# Mutating a nanobody against a Fulvivirga tRNA methyltransferase

The target was tRNA (guanosine(18)-2'-O)-methyltransferase from Fulvivirga, possibly a single domain of it.

Target sequence: MDRTSVRLLNFFAEYVTDHKKVLVEKVLSQRTRHLTLVLEDIYQPQNASAVVRTCEGFGLQDLHVIEGRHHYELNPRVVHGASKWIDIIKYSGRPNNTATCYNHLREKDYTILATSPESNGLSIYDVDVKDKIALVFGTEKYGITDYAKQHADGLVTIPMYGFTESYNISVSAAICTSILAQKLFTSDVKWELSNDEKLKLKLEWYRKVVHRSEILEKEFLKSLDED

Starting nanobody, numbered sequentially along the chain: EVQLQESGGGLVQAGGSLRLSCAASGRTSSIKRMGWFRQAPGKEREFVAEILWKDGSTYYADSVKGRFTISRDNAKNTVYLQMNSLKPEDTAVYYCAAFVWSRGPSRYWGQGTQVTVSS

Here is the predicted structure of the unmutated complex.
Amino acid sequence: MDRTSVRLLNFFAEYVTDHKKVLVEKVLSQRTRHLTLVLEDIYQPQNASAVVRTCEGFGLQDLHVIEGRHHYELNPRVVHGASKWIDIIKYSGRPNNTATCYNHLREKDYTILATSPESNGLSIYDVDVKDKIALVFGTEKYGITDYAKQHADGLVTIPMYGFTESYNISVSAAICTSILAQKLFTSDVKWELSNDEKLKLKLEWYRKVVHRSEILEKEFLKSLDED
Amino acid sequence: EVQLQESGGGLVQAGGSLRLSCAASGRTSSIKRMGWFRQAPGKEREFVAEILWKDGSTYYADSVKGRFTISRDNAKNTVYLQMNSLKPEDTAVYYCAAFVWSRGPSRYWGQGTQVTVSS
Repeated sequence: MDRTSVRLLNFFAEYVTDHKKVLVEKVLSQRTRHLTLVLEDIYQPQNASAVVRTCEGFGLQDLHVIEGRHHYELNPRVVHGASKWIDIIKYSGRPNNTATCYNHLREKDYTILATSPESNGLSIYDVDVKDKIALVFGTEKYGITDYAKQHADGLVTIPMYGFTESYNISVSAAICTSILAQKLFTSDVKWELSNDEKLKLKLEWYRKVVHRSEILEKEFLKSLDED
Repeated sequence: EVQLQESGGGLVQAGGSLRLSCAASGRTSSIKRMGWFRQAPGKEREFVAEILWKDGSTYYADSVKGRFTISRDNAKNTVYLQMNSLKPEDTAVYYCAAFVWSRGPSRYWGQGTQVTVSS
């Protein structure tokens, strides 16, 4: 993180209570980018909002959203502010938004695992968390696209023992996240954010909690330039 | 299981070029992608480049785009990394990696080859 950003962070810290600082440090220590979720063509705001809350609650910093037939929208009042604390990366406006997302994930060294009800997929309970994982979910009715399935590294399933063949997308995401997060946080994998990542997020989060931070930031930066 | 053997490392002046090779042997039919990672002293291993076996699609870390080119020879189960316009910051041990899917994901590593870029 550059020198100006460090100075800005220290400046904003003067406007944050000690209690909030301690809470921010605790939450940052429990954040990860080792595991991330990908939503393909999700159109129901309740499902999208539930997945955002699941990510935030388990400490997953990134959520990837691929637009297909439907425009992705969150209702801020339904989300209850959880989207404020995580990074939502949207993929839209390209001929193949799934391919754009997958290319981004490849460049970040993610193993891409597509969830599917097919019996030949690997059980979610058997997934190894040593390498970075991106889990891909589709709509309940149509699932993921053929492209998403064919270009994933492999398929994973949630074992089913009844007549039910699939869960609601938000339930599937919560089950898979719970299983993999538990494995990850009890492992010897280095899943924590780097110090640089933590500082960048801390600055971003302080901007969001400090009243009138945009105005304060402009005035602070102006004061540096006058030297 | 898959065994990987790197070659082609060495000492080169800044602005120079090197070509790394990695030959795969063993159960190579299950390889889905191969690529290169690097680790500088005191730093974590980082992604450099990767090529998908199925269609030849290539991926690069931002730090090497436009300077490095990954390629493959399917007949020899070999990947190459052409490194041009080398910088002192490229100094590292370069590791070949193969991603395999059989009963789940596995990644195999070579022993590494040293690349040193002097100013």

Every structure here was computed rather than measured, and every statement about binding rests on a prediction of the interface.

## CDR2 and the target's helices

The first variant, K54S in the binder's CDR2, ranked about level with the starting design. K54 had only grazed target Q150, and the serine found no lasting partner, so the lysine seemed to contribute little. The starting design remained the parent sequence, the best so far and the base for the next variant.

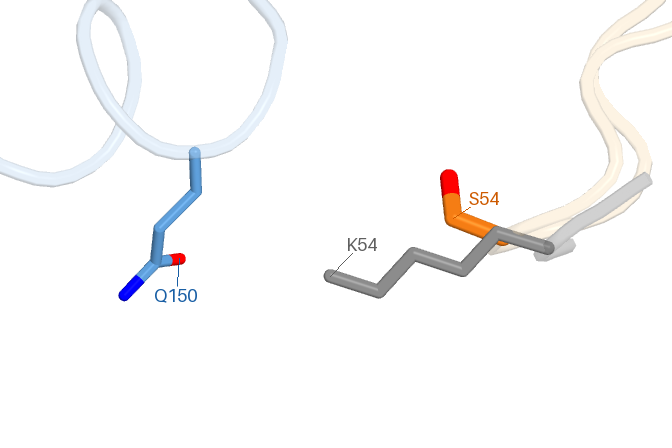
K54S beside target Q150, with the old side chain in gray, the new one in orange and the target residue in blue. Dashes in these pictures mark polar contacts in a single prediction; only those that persist from model to model count as bonds in the text.

With Y59H in CDR2 and G104Q in CDR3, computed binding went up. Y59 had hydrogen-bonded to target N103 and lain against N103, R106 and E107. Histidine stayed against N103 and E107, now hydrogen-bonding to the latter, while binder E50 and L52 settled against target R106. In CDR3, where glycine had merely brushed target L122, glutamine's amide reached the backbone of target D126 and D128 to form hydrogen bonds. Either mutation could have supplied the gain, and both entered the parent sequence.

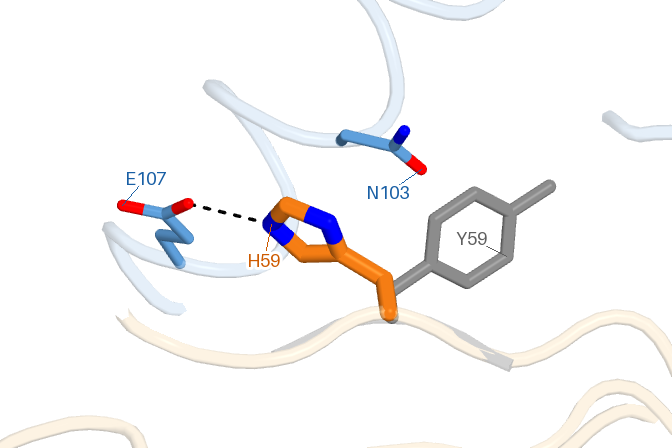
Y59H with target N103 and E107, the old binder laid onto the new pose.

The variant carrying E50D in CDR2 and S106K in CDR3 ranked higher, and both mutations were carried forward. The contacts did not explain why. The shorter aspartate gave up E50's salt bridge and close packing with target R106, and binder position 106 had no stable contact with the target as either serine or lysine.

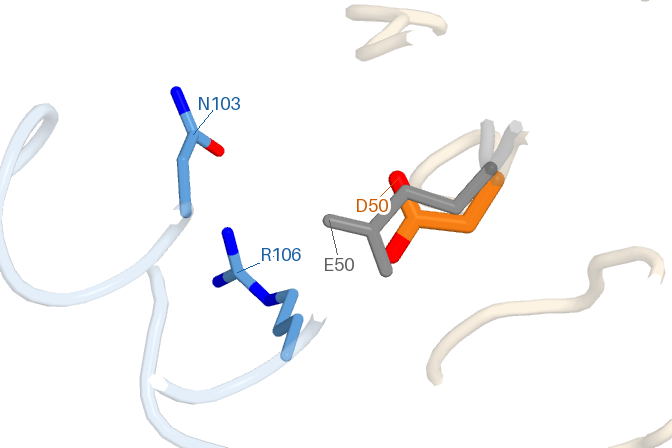
E50D next to target N103 and R106.

## Charged side chains across the CDRs

Combining D55E in CDR2 with R107S in CDR3 sent computed binding far down, and the parent sequence stayed as it was. The variant could not be placed reliably on the target, leaving only the old contacts to interpret. D55 had hydrogen-bonded to target H151. Binder R107 had formed salt bridges with target D109 and D131, plus hydrogen bonds to T111 and the D109 backbone. A short, neutral serine cannot replace those salt bridges, though D55E may also have done harm.

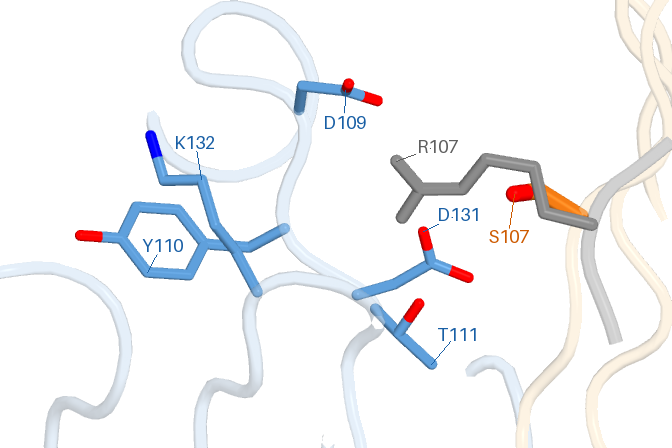
R107S laid onto the earlier design's pose, near target D109, T111 and D131.

K32E in CDR1, made together with D50F, ranked far lower than the parent sequence. K32 had rested against target D153, and glutamate lost that contact, plausibly because the two acids repelled each other. The phenylalanine at position 50 lay against target N103 and R106, but binder L52 lost its own contact with R106. The charge reversal and the added bulk could not be judged separately.

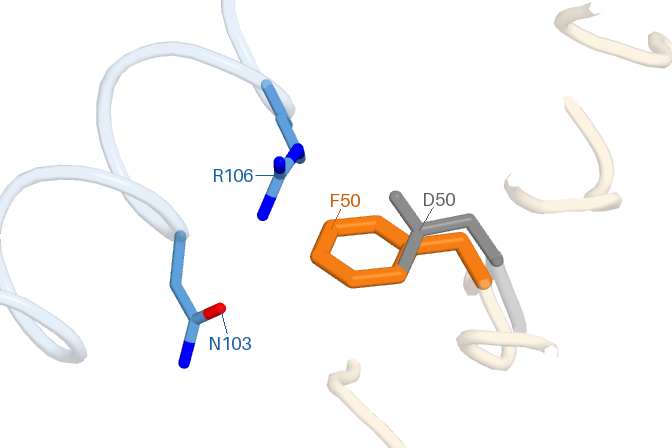
D50F alongside target N103 and R106.

On its own, D55G lowered computed binding sharply. Glycine has no side chain to make the aspartate's hydrogen bond to target H151, and it formed no lasting contact in its place. That bond was probably valuable, although glycine's flexible backbone could also have loosened CDR2.

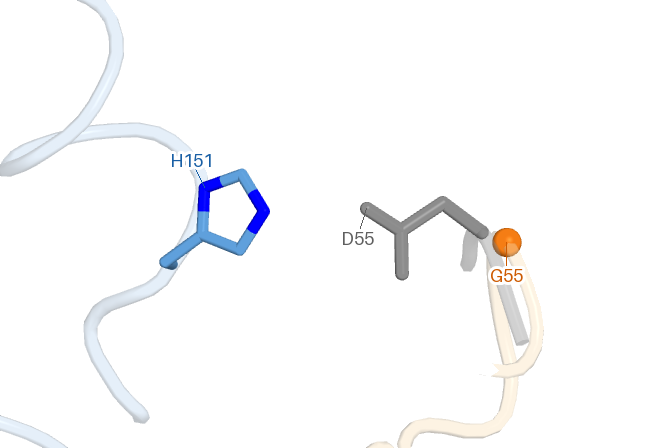
D55G and target H151.

Computed binding rose with F99K in CDR3, which joined the parent sequence. The phenylalanine had only skimmed target D109 and D153. Lysine formed a salt bridge with target D131, hydrogen-bonded to T111 and lay along T111 and D153. A flexible, positive side chain appeared to suit this acidic patch better than an aromatic ring.

The neighbors shifted too. Binder D50 gained a salt bridge with target R106, and binder Q104 and P105 drew against target D128 and D153, respectively. Meanwhile binder W101 left target L113, and binder R107 lost its hydrogen bonds to target T111 and the D109 backbone.

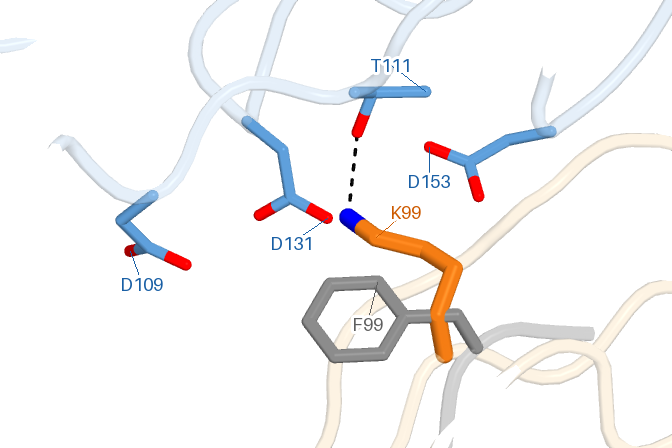
F99K among target D109, T111, D131 and D153.

## CDR3 along the target's strands and loops

Pairing K54T with P105N in CDR3 gave a variant that ranked far lower, and its position on the target was uncertain. P105 had nestled against target T111, L113 and D153. Asparagine is more polar and lacks the ring that restrains proline's backbone, so both packing and loop shape may have suffered. Because position 54 had tolerated serine, P105N was the likelier cause, but it was not tested alone.

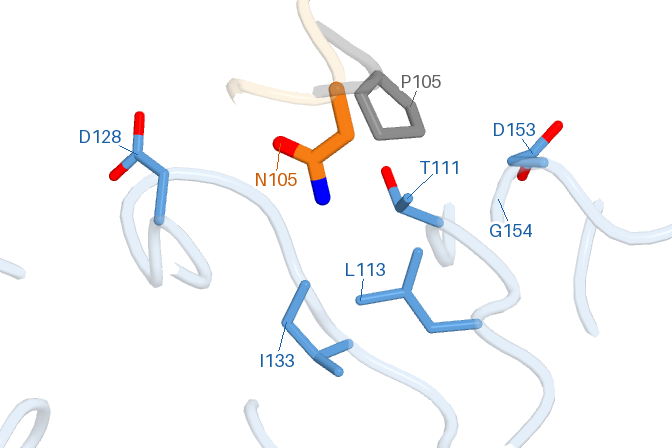
P105N with nearby target residues, including T111, L113 and D153.

When K32Y and Q104Y were introduced together, computed binding fell steeply. No dependable model of the complex emerged. In the parent sequence, K32 had touched target D153, while Q104 had fitted against target L122 and D128 and hydrogen-bonded to the backbone of D126 and D128. A rigid tyrosine ring would probably struggle to reproduce the glutamine's bonds, and losing a positive charge beside D153 may have added to the cost.

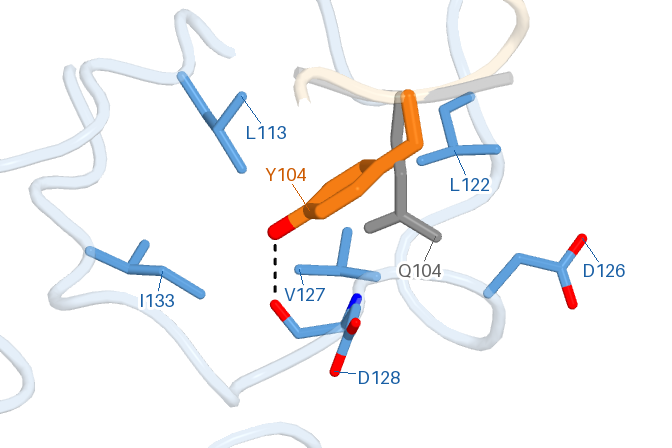
Q104Y in the region of target L122, D126, V127 and D128.

R107K left computed binding essentially unchanged and was not adopted. Lysine kept the arginine's packing and salt bridges with target D109 and D131, suggesting that a long, positive side chain mattered more than arginine's particular shape. Elsewhere, binder K99 lost its salt bridge to target D131 and binder P105 left target D153, while binder W101 gained contact with target L122.

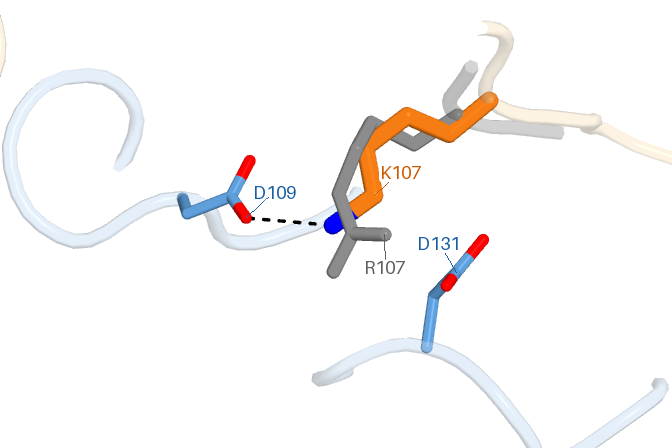
R107K facing target D109 and D131.

## CDR1 and CDR2 near target Q150 and D153

The K54R variant ranked about the same as the parent sequence, which therefore kept its lysine. Arginine lay against target Q150 and hydrogen-bonded to it, where lysine had hardly made contact. Since neither adding this bond nor shortening the side chain to serine moved the ranking, Q150 seemed to offer little.

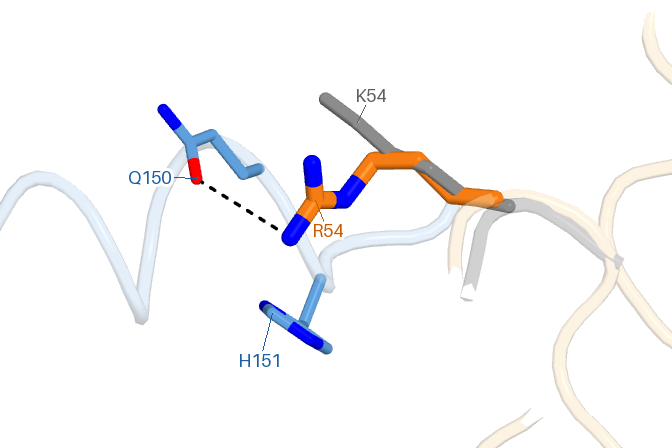
K54R near target Q150 and H151.

Mutating the binder with R33K in CDR1 and R103N in CDR3 brought a large drop in computed binding. R33 had leaned on target R106 despite their like charges, hydrogen-bonded to the backbone of target Y110 and formed a salt bridge with D153. Lysine kept the salt bridge and the nearby like charge, but lost the packing and the hydrogen bond. Binder K99 also switched its salt bridge from target D131 to D153 and lost its packing. Binder position 103 only brushed target L122 before and after, so the contacts pointed toward R33K without isolating it.

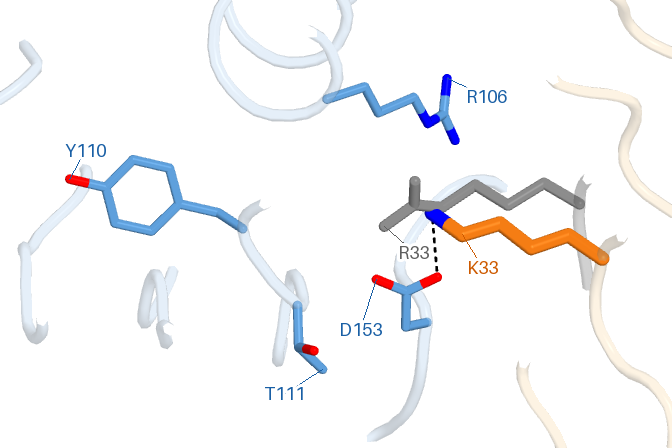
R33K surrounded by target R106, Y110, T111 and D153.

R33K combined with K54L ranked far below the parent sequence. The predicted placement was too uncertain to reveal new contacts. Given how lightly K54 had touched target Q150, the simplest reading was that position 33 needed arginine, whose broad guanidinium group can pack and hydrogen-bond at once. Both R33K variants carried a second mutation, however, so this remained an inference.

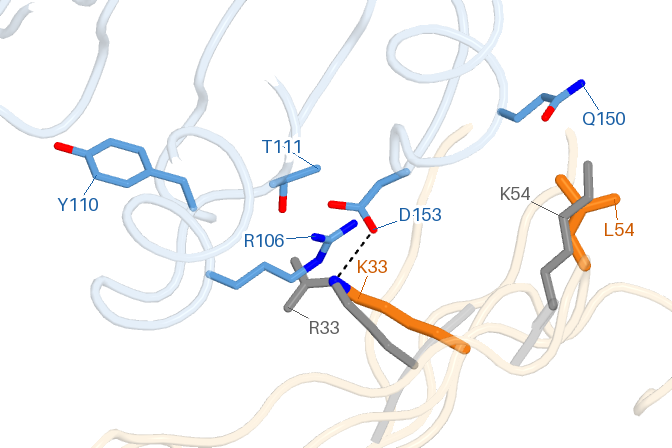
R33K and K54L with target R106, Y110, T111, Q150 and D153.

## Around target R106 and the neighboring acidic patch

Computed binding went far down with D50E and P105Y. Glutamate retained the salt bridge to target R106 and added packing against it. Tyrosine kept proline's contacts with target L113 and D153 but exchanged T111 for G154, and binder R107 no longer packed against target D131. Both variants that replaced P105 had fared poorly, consistent with a role in shaping CDR3, yet D50E also reversed part of an earlier favorable pair.

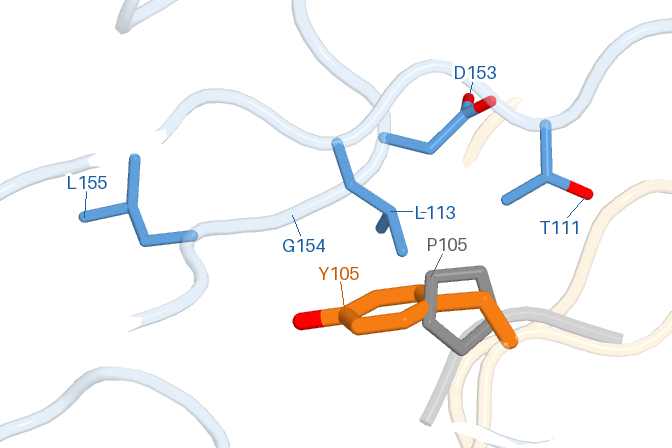
P105Y beside target T111, L113, D153, G154 and L155.

The reversion H59Y ranked much lower. Tyrosine gave up histidine's packing and hydrogen bond with target E107 and engaged target R106 instead. Binder D50 lost its salt bridge to R106, and binder K99 lost its packing with target T111 and its salt bridge to D131. This single mutation showed that histidine was favored in the current parent sequence, perhaps because the smaller ring left R106 available to D50.

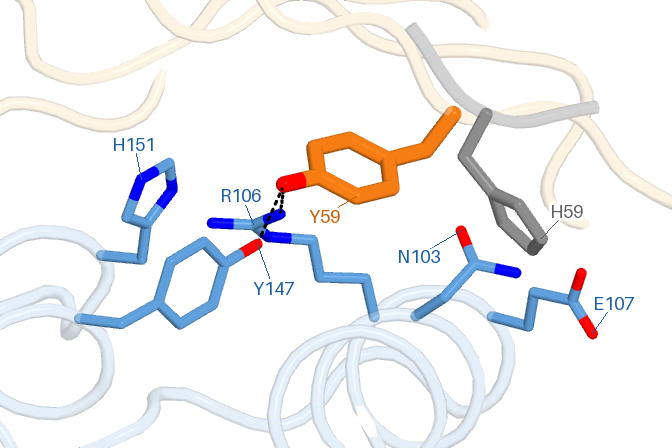
H59Y with target residues including N103, R106 and E107.

Together, the CDR2 mutations L52D and K54L lowered computed binding. L52 had rested against target R106, whereas aspartate only grazed target H151 and made no salt bridge with that arginine. L54 had no persistent contact. Binder D50 lost its bridge to R106, and binder R33 lost its bonds to target Y110 and D153, which binder K99 took over. Leucine's nonpolar packing may have held this network in place better than an extra negative charge could.

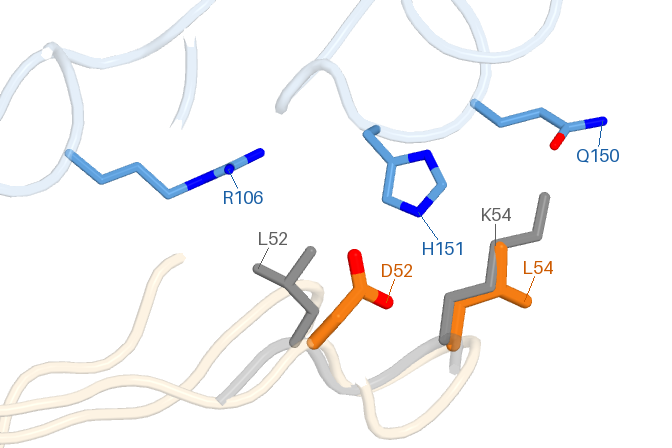
L52D and K54L near target R106, Q150 and H151.

A variant with L52T and R107Y ranked far lower. Threonine lost the contact with target R106, while tyrosine kept the packing against target D109 and D131 but could form no salt bridges. The bonds from binder R33, D50 and D55 to target Y110, R106 and H151, respectively, also disappeared. A new salt bridge from binder K106 to target D128 evidently did not compensate, and either mutation could have driven the fall.

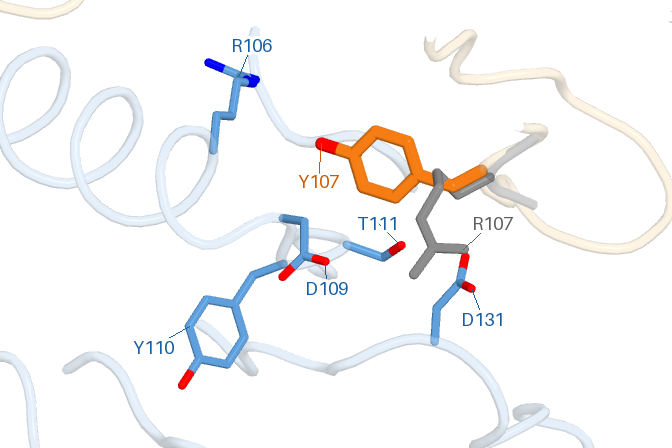
R107Y with target residues including D109, T111 and D131.

## What the target wants from a binder

The best design carried E50D, Y59H, F99K, G104Q and S106K. It ranked far higher than the starting nanobody, and its interface was predicted with confidence.

Final sequence: EVQLQESGGGLVQAGGSLRLSCAASGRTSSIKRMGWFRQAPGKEREFVADILWKDGSTHYADSVKGRFTISRDNAKNTVYLQMNSLKPEDTAVYYCAAKVWSRQPKRYWGQGTQVTVSS

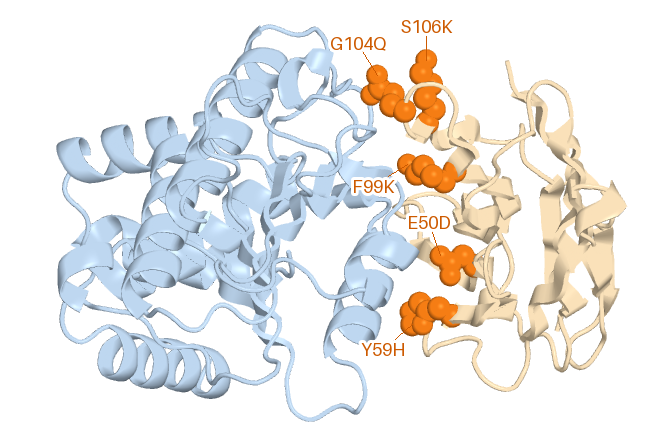
The whole final complex, with the target in pale blue, the binder in pale orange and side chains that differ from the start as orange spheres.

The predictions favored long, positive side chains facing the target's acidic D109, D131 and D153. The clearest evidence was for lysine at binder position 99, while position 107 accepted arginine or lysine. Paired mutations suggested keeping lysine at 32 and specifically arginine at 33, where it also reached the backbone of target Y110.

Along the target's helices, the predictions favored binder H59 against target E107 and binder D55 against target H151, each supported by a single mutation. Target R106 was met by aspartate at binder position 50 and leucine at 52. In CDR3, glutamine at 104 bonded to exposed target backbone, and proline at 105 covered target T111 and L113. These four preferences rested on paired mutations, as did binder K106, which had no clear role.

The predictions argued against tyrosine at binder position 59 and glycine at 55. Less directly, they disfavored removing the positive charge at 32 or 107, placing aromatic rings at 50, 104 or 105, and making 52 polar. Position 54 tolerated serine or arginine, but neither raised computed binding.